Designing a minibinder against a 3-hydroxyacyl-CoA dehydrogenase

The target is a 3-hydroxyacyl-CoA dehydrogenase from Microbacteriaceae, possibly a single domain of it, and the binder is a helical protein of 94 residues. All structures here are predicted, and every binding outcome is computed from them rather than measured.

Target sequence: MPDPRPLVTNLARCVIEILAGARDIEQIARWVSDEVYRHLLKRCVLATRARSARSASAPRPTFSVGAVRLTEPDAGVVEAVVVMHGRARSRAVAIRLEAMGARWRATAIHVL

Starting design: MSEAEKIYEELEKLSESGLDPEEKIDKLSDILISIIAFAKISDSKKVKKYKSIFNYARDNFGDDFKEVLKILKKNNPKFFKAFKDIFDALKKLQ

A model of the two together, with the target as the first chain:
Amino acid sequence: MPDPRPLVTNLARCVIEILAGARDIEQIARWVSDEVYRHLLKRCVLATRARSARSASAPRPTFSVGAVRLTEPDAGVVEAVVVMHGRARSRAVAIRLEAMGARWRATAIHVL
Amino acid sequence: MSEAEKIYEELEKLSESGLDPEEKIDKLSDILISIIAFAKISDSKKVKKYKSIFNYARDNFGDDFKEVLKILKKNNPKFFKAFKDIFDALKKLQ
């Protein structure tokens, strides 16, 4: 199995950018379950429509990665938290990965 | 050692540290955010462990804990919603 740490770190960055409207959800579609994809898509569609109504482009969010915490509660399961430090506040992305053959797939993503 | 036990040890070391107040507040904030984030993706047994560790921080950090919660409530309202959802879910399990 590939190392999950770079994957969860990259997914966390991408998810924050997707929800801000700065990244296309299709760039992570192969890494997430259908349920996660539908949840994220619903949120990013609403944000995209609001920006289009204002004729605004979405600036890429500025943040740095803080703590990256991983645990493997079962074989083929990873639970991870990535803390992201922005200028005004910190956020966290909680990610559950499950093994799908030889690769990881995110079956839960929560942004706090 | 489990991730919950590692977090508990971090809290103990932080509570005994000689760090200045702002640095302690920042570190405590990251730990509390992480606890709640793990509770969002964990099963009910692990949620109880994370709640216990959160309560340990409440009981052992005094005014620093209250200040962190004030800052997070102002700057991260999703943290407070997640916190309340977890507490409500644990009450239903009892």
């Amino acid at each position: 199995m590939p190392d999950p740490r770079p994957l969860v770190t990259n997914l966390a960055r991408c998810v924050i950018e997707i929800l801000a409207g700065a990244r296309d959800i299709e760039q992570i579609a192969r890494w997430v379950s259908d349920e996660v994809y539908r949840h994220l898509l619903k949120r990013c569609v609403l944000a995209t429509r609001a920006r289009s109504a204002r004729s605004a482009s979405a600036p890429r969010p500025t943040f740095s990665v803080g703590a990256v915490r991983l645990t493997e509660p079962d074989a083929g399961v990873v639970e991870a938290v990535v803390v992201m430090h922005g200028r005004a506040r910190s956020r966290a992305v909680a990610i559950r990965l499950e093994a799908m053959g030889a690769r990881w797939r995110a079956t839960a993503i929560h942004v706090l | 050692m489990s991730e919950a036990e590692k977090i508990y040890e971090e809290l103990e070391k932080l509570s005994e540290s000689g760090l200045d107040p702002e640095e302690k507040i920042d570190k405590l904030s990251d730990i509390l955010i992480s606890i709640i984030a793990f509770a969002k993706i964990s099963d009910s047994k692990k949620v109880k462990k994370y709640k216990s560790i959160f309560n340990y921080a409440r009981d052992n950090f005094g005014d620093d804990f209250k200040e962190v919660l004030k800052i997070l409530k102002k700057n991260n309202p999703k943290f407070f919603k997640a916190f309340k959802d977890i507490f409500d879910a644990l009450k239903k399990l009892q």

The binder lays its second helix across the target's strands, with Ile33, Ala37, Phe38 and Ile41 against a patch that includes the target's Val81, Ala92 and Ala94. Binder residues Glu3, Glu10 and Ser34 surround the target's Arg69, while Asn75 and Asn76 hydrogen-bond farther along the site. Each trial alters the template, meaning the best design so far.

Trial 1. Valine in place of Ala37 seems, in the model, highly unfavorable to binding. The alanine rests against the target's Val81, but with valine no reliable complex emerges. A branched side chain probably cannot fit between helix and strand.

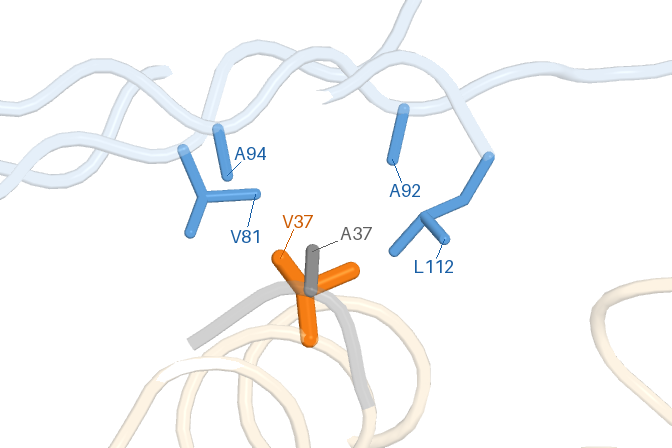
Valine in place of Ala37 near target Val81, Ala92 and Ala94, with the old side chain gray, the new one orange and target residues blue. The close-ups each come from a single predicted structure, whose polar contacts are dashed; the discussion ignores those that don't recur across predictions.

Trial 2. The binder bearing phenylalanine in place of Ile31 and glutamate in place of Ile33 is predicted to engage the target far less tightly than the template does. Ile31 only grazes the target's Arg69, whereas Ile33 lies against its Ala92. The variant has no dependable placement. Burying a charge at 33 could be costly, but either substitution may be responsible.

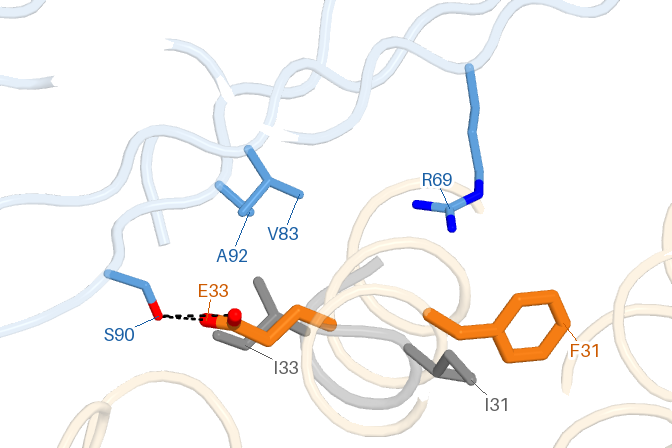
Phenylalanine in place of Ile31 and glutamate in place of Ile33, with target Arg69, Val83 and Ala92.

Trial 3. Per the model, lysine in place of Ala37 probably lowers affinity sharply. The binder no longer docks convincingly. Lysine brings length and charge where a methyl group met the target's Val81, and like valine it may simply lack room.

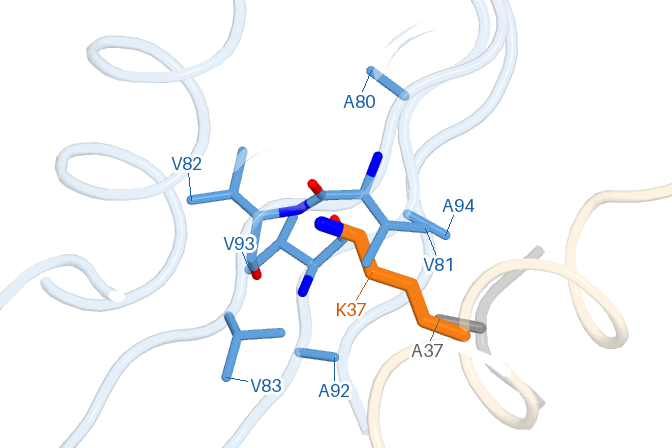
Lysine in place of Ala37, overlaid on the template's pose, with target Val81, Val83, Ala92 and Ala94.

Trial 4. With asparagine in place of Phe38, the predicted association deteriorates greatly. The phenyl ring covers the target's Arg69, Glu79, Ala80 and Val81, and without it the binder's position becomes uncertain. A short polar amide likely cannot replace that nonpolar surface.

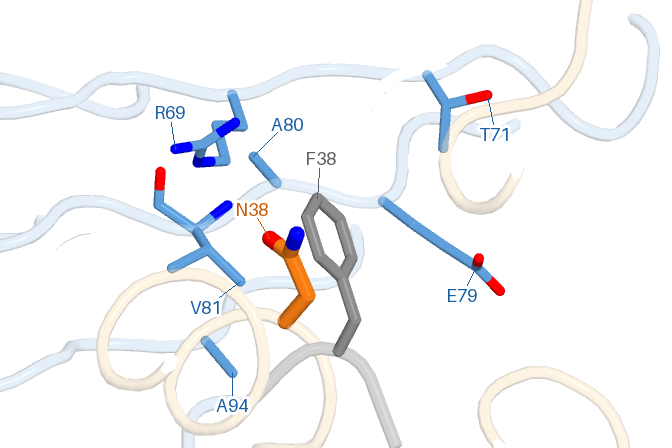
Asparagine in place of Phe38, overlaid on the template's pose, with target Arg69, Glu79, Ala80 and Val81.

Trial 5. For glutamate in place of Phe38 with tyrosine in place of Lys46, computed affinity is greatly diminished. No credible complex forms. The pair removes both the ring and the lysine's salt bridge to the target's Glu79, while putting an acid near that same residue. These possible costs cannot be separated.

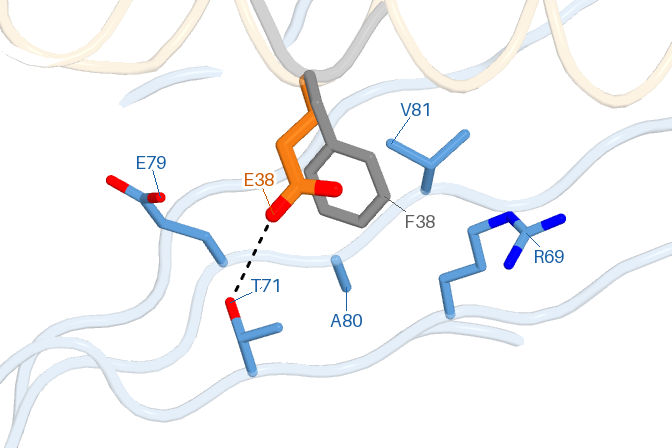
Glutamate in place of Phe38, with target Arg69, Glu79 and Val81.

Trial 6. Histidine in place of Asn75 together with tyrosine in place of Phe79 seems unfavorable to predicted binding. Asn75 makes a backbone hydrogen bond with the target's Arg89, whereas histidine only brushes that loop. Phe79 skims the target's Leu112, while tyrosine lies against Arg91, Ala92 and Leu112 and hydrogen-bonds to the backbone of the last two. Added contacts evidently do not guarantee a gain, though which substitution hurts is unresolved.

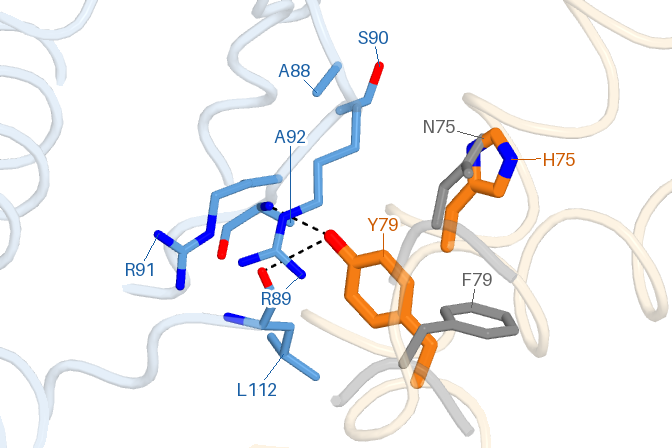
Histidine in place of Asn75 and tyrosine in place of Phe79, with target Arg89, Ala92 and Leu112.

Trial 7. The binder bearing tryptophan in place of Glu10 and isoleucine in place of Asn75 is expected to engage the target far less tightly. Glu10 forms a salt bridge with the target's Arg69, and Asn75 bonds with its Arg89. With both made hydrophobic, the model finds no trustworthy arrangement, and either could be the cause.

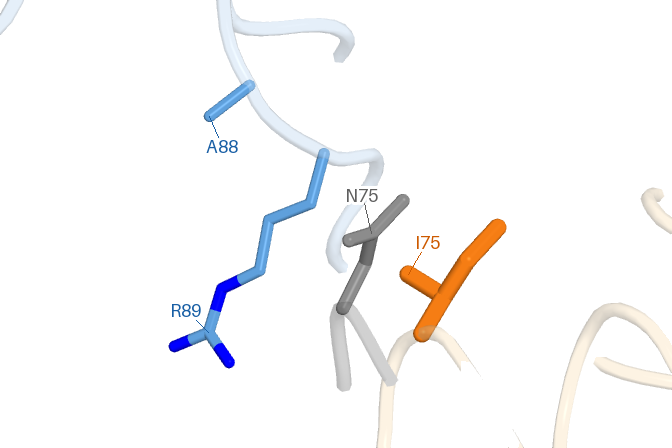
Isoleucine in place of Asn75, with target Ala88 and Arg89.

Trial 8. Per the model, phenylalanine in place of Ala37 probably lowers affinity steeply. The snug contact with the target's Val81 gives way to an unsettled complex. Branched, charged and aromatic replacements all fare alike, which points to size as the problem.

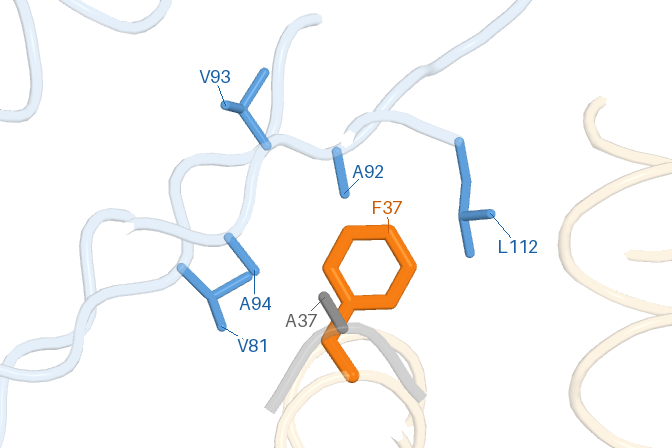
Phenylalanine in place of Ala37, with target Val81, Ala92, Ala94 and Leu112.

Trial 9. With glycine in place of Ala37, the predicted association improves greatly. Glycine makes only glancing contact with the target's Val81, Ala94 and Leu112, but its neighbors gain. Binder Ile33 now reaches the target's Arg91 and Leu112, and Ile41 makes a backbone hydrogen bond with its Arg96. Glycine usually costs helix stability, yet removing the methyl plausibly lets this helix settle closer. The variant becomes the template.

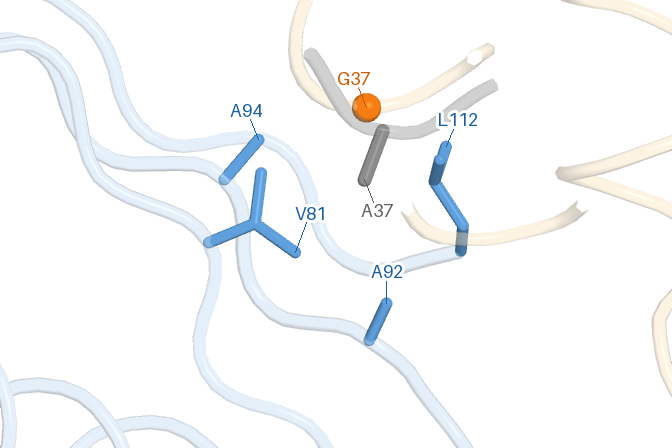
Glycine in place of Ala37, with target Val81, Ala94 and Leu112.

Trial 10. For serine in place of Lys78 with glycine in place of Phe79, computed affinity is much diminished. Serine removes a positive charge near the target's Arg43 and still meets Leu112, but gives up the lysine's packing against Arg43. Glycine, like the ring before it, skims Leu112. The new links from binder Ile33 to target Arg91 and from Ile41 to Arg96 disappear. Shrinking both side chains may weaken the binder's fifth helix.

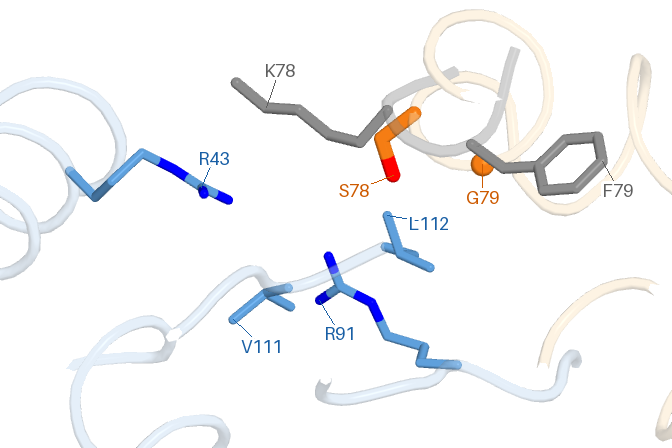
Serine in place of Lys78 and glycine in place of Phe79, with target Arg43 and Leu112.

Trial 11. Glutamate in place of Asp30 together with methionine in place of Phe38 seems favorable to predicted binding. The longer acid keeps the hydrogen bond to the target's His85, adds one to the backbone of Ala67, and lies along Gly66, Ala67, Val83 and His85. Methionine preserves nonpolar contact with the target's Arg69, Ala80 and Val81, though not Glu79. Elsewhere, binder Glu3 regains its salt bridge to Arg69, while some packing against Leu112 and the bond to Arg96 are lost. Neither substitution is tested alone, and both enter the template.

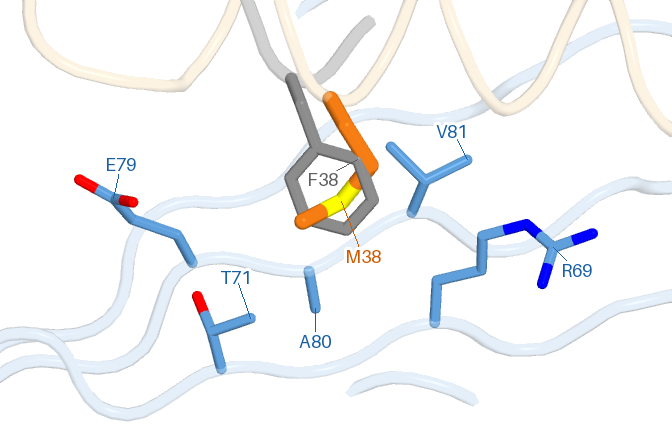
Methionine in place of Phe38, with target Arg69, Ala80 and Val81.

Trial 12. The binder bearing lysine in place of Ser29 and methionine in place of Ile33 is predicted to engage the target about as tightly as the template does. Ser29 has no lasting contact, and lysine merely grazes the target's Ser90. Methionine covers the same target residues as isoleucine, Val83 and Ser90 through Ala92, suggesting that either hydrophobic shape serves. The template stays as it is.

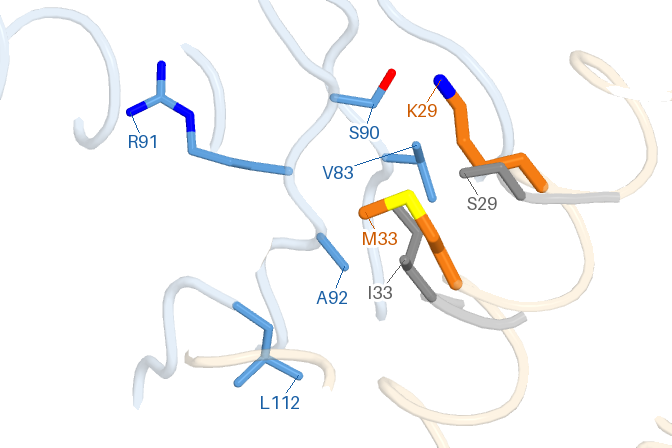
Lysine in place of Ser29 and methionine in place of Ile33, with target Val83, Ser90 and Ala92.

Trial 13. Per the model, valine in place of Ile25 probably lowers affinity. Neither side chain contacts the target consistently, so direct contacts do not explain this. Binder Ile33 loses the target's Arg91, and Asn76 its bond to the Leu112 backbone, perhaps through a shift within the binder.

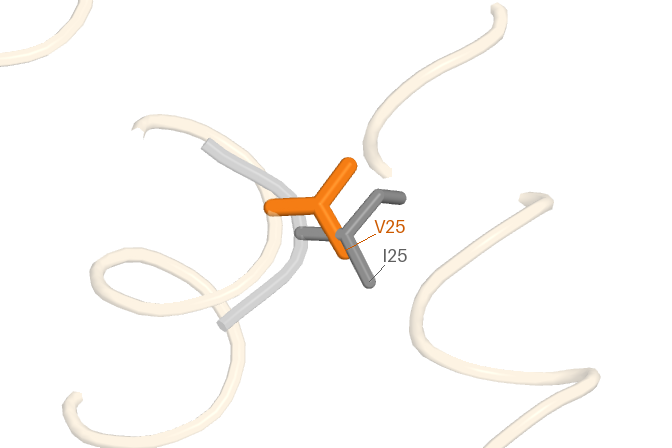
Valine in place of Ile25, with no target residue near enough to draw.

Trial 14. With valine in place of both Ser34 and Lys40, the predicted association deteriorates greatly. Val34 still lies against the target's Arg69 but lacks serine's hydroxyl and its hydrogen bond. Val40 keeps the lysine's contact with the target's His110 and adds Leu112. Binder Ile7, Glu30 and Ile33 each lose some packing. The missing hydrogen bond is a plausible cause, though not an isolated one.

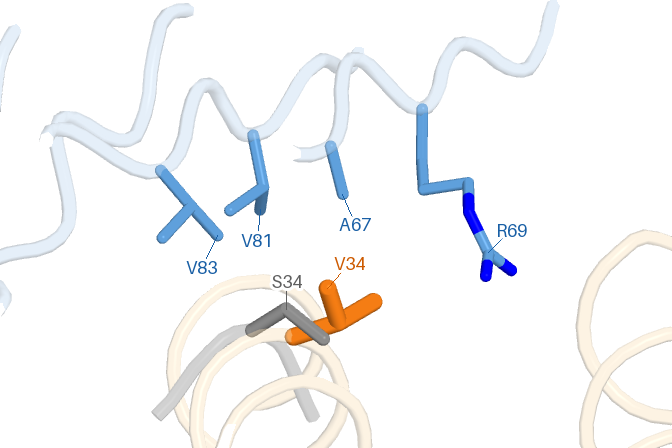
Valine in place of Ser34, with target Arg69, Val81 and Val83.

Trial 15. For asparagine in place of Phe79, computed affinity is greatly diminished. The ring now rests against the target's Leu112, and asparagine keeps that contact while adding a hydrogen bond to its backbone. However, binder Met38 loses the target's Arg69 and Ile33 its Ser90. The ring may support the binder's own packing in a way that a new bond cannot replace.

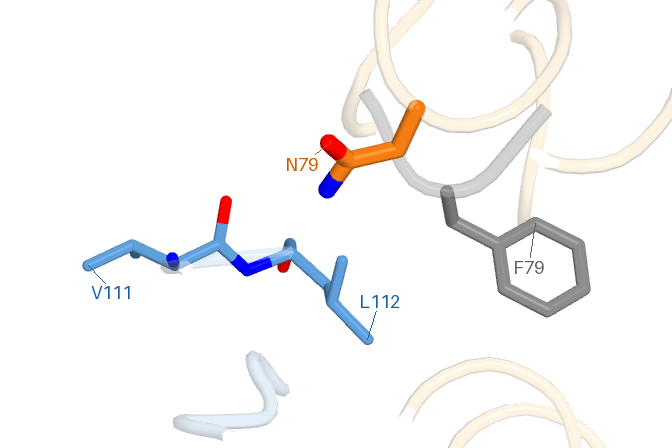
Asparagine in place of Phe79, with target Val111 and Leu112.

Trial 16. Valine in place of both Ile25 and Lys40 seems unfavorable to predicted binding. Position 25 remains clear of the target, and Val40 again adds target Leu112 to the lysine's His110 contact. The decline resembles that with Val25 alone, so Val40 offers no rescue and little evident harm. By inference, Val34 is the likelier source of the large loss in trial 14.

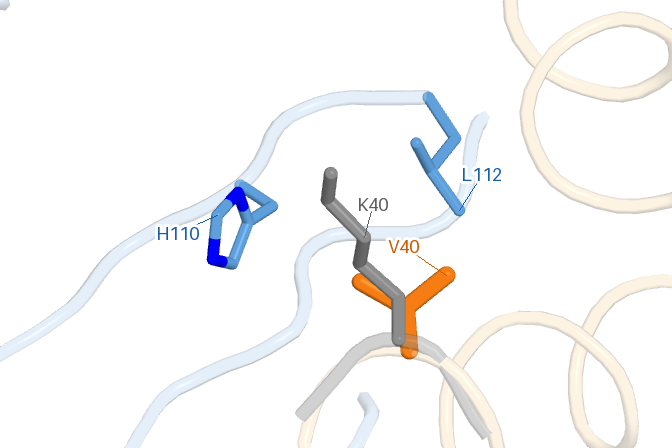
Valine in place of Lys40, with target His110 and Leu112.

The best design overall comes from trial 11 and carries Glu30, Gly37 and Met38. Its modelled interface is confident, and it is predicted to bind far better than the starting design.

Final design: MSEAEKIYEELEKLSESGLDPEEKIDKLSEILISIIGMAKISDSKKVKKYKSIFNYARDNFGDDFKEVLKILKKNNPKFFKAFKDIFDALKKLQ

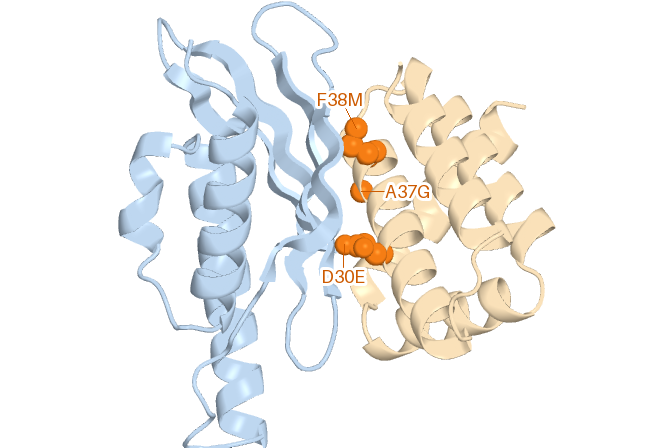
The final complex, with the target pale blue, the binder pale orange and side chains that differ from the start as orange spheres.

The predictions favor a helix lying close against this target's strands. Binder position 37, over the target's Val81, does best as glycine, and everything tried that is larger than alanine fares much worse. Around it they favor hydrophobic side chains: isoleucine or methionine at 33, and methionine or phenylalanine at 38, where polar replacements are best avoided.

At the edges, the favored design uses glutamate at 30 to reach the target's Ala67 and His85, Glu3, Glu10 and Ser34 to hold its Arg69, and Asn75 and Asn76 for hydrogen bonds, although none of these is tested alone. The predictions also favor keeping the binder's Phe79 and Ile25. They warn against trading that ring for a small polar group, and against assuming that a residue away from the interface can be trimmed freely.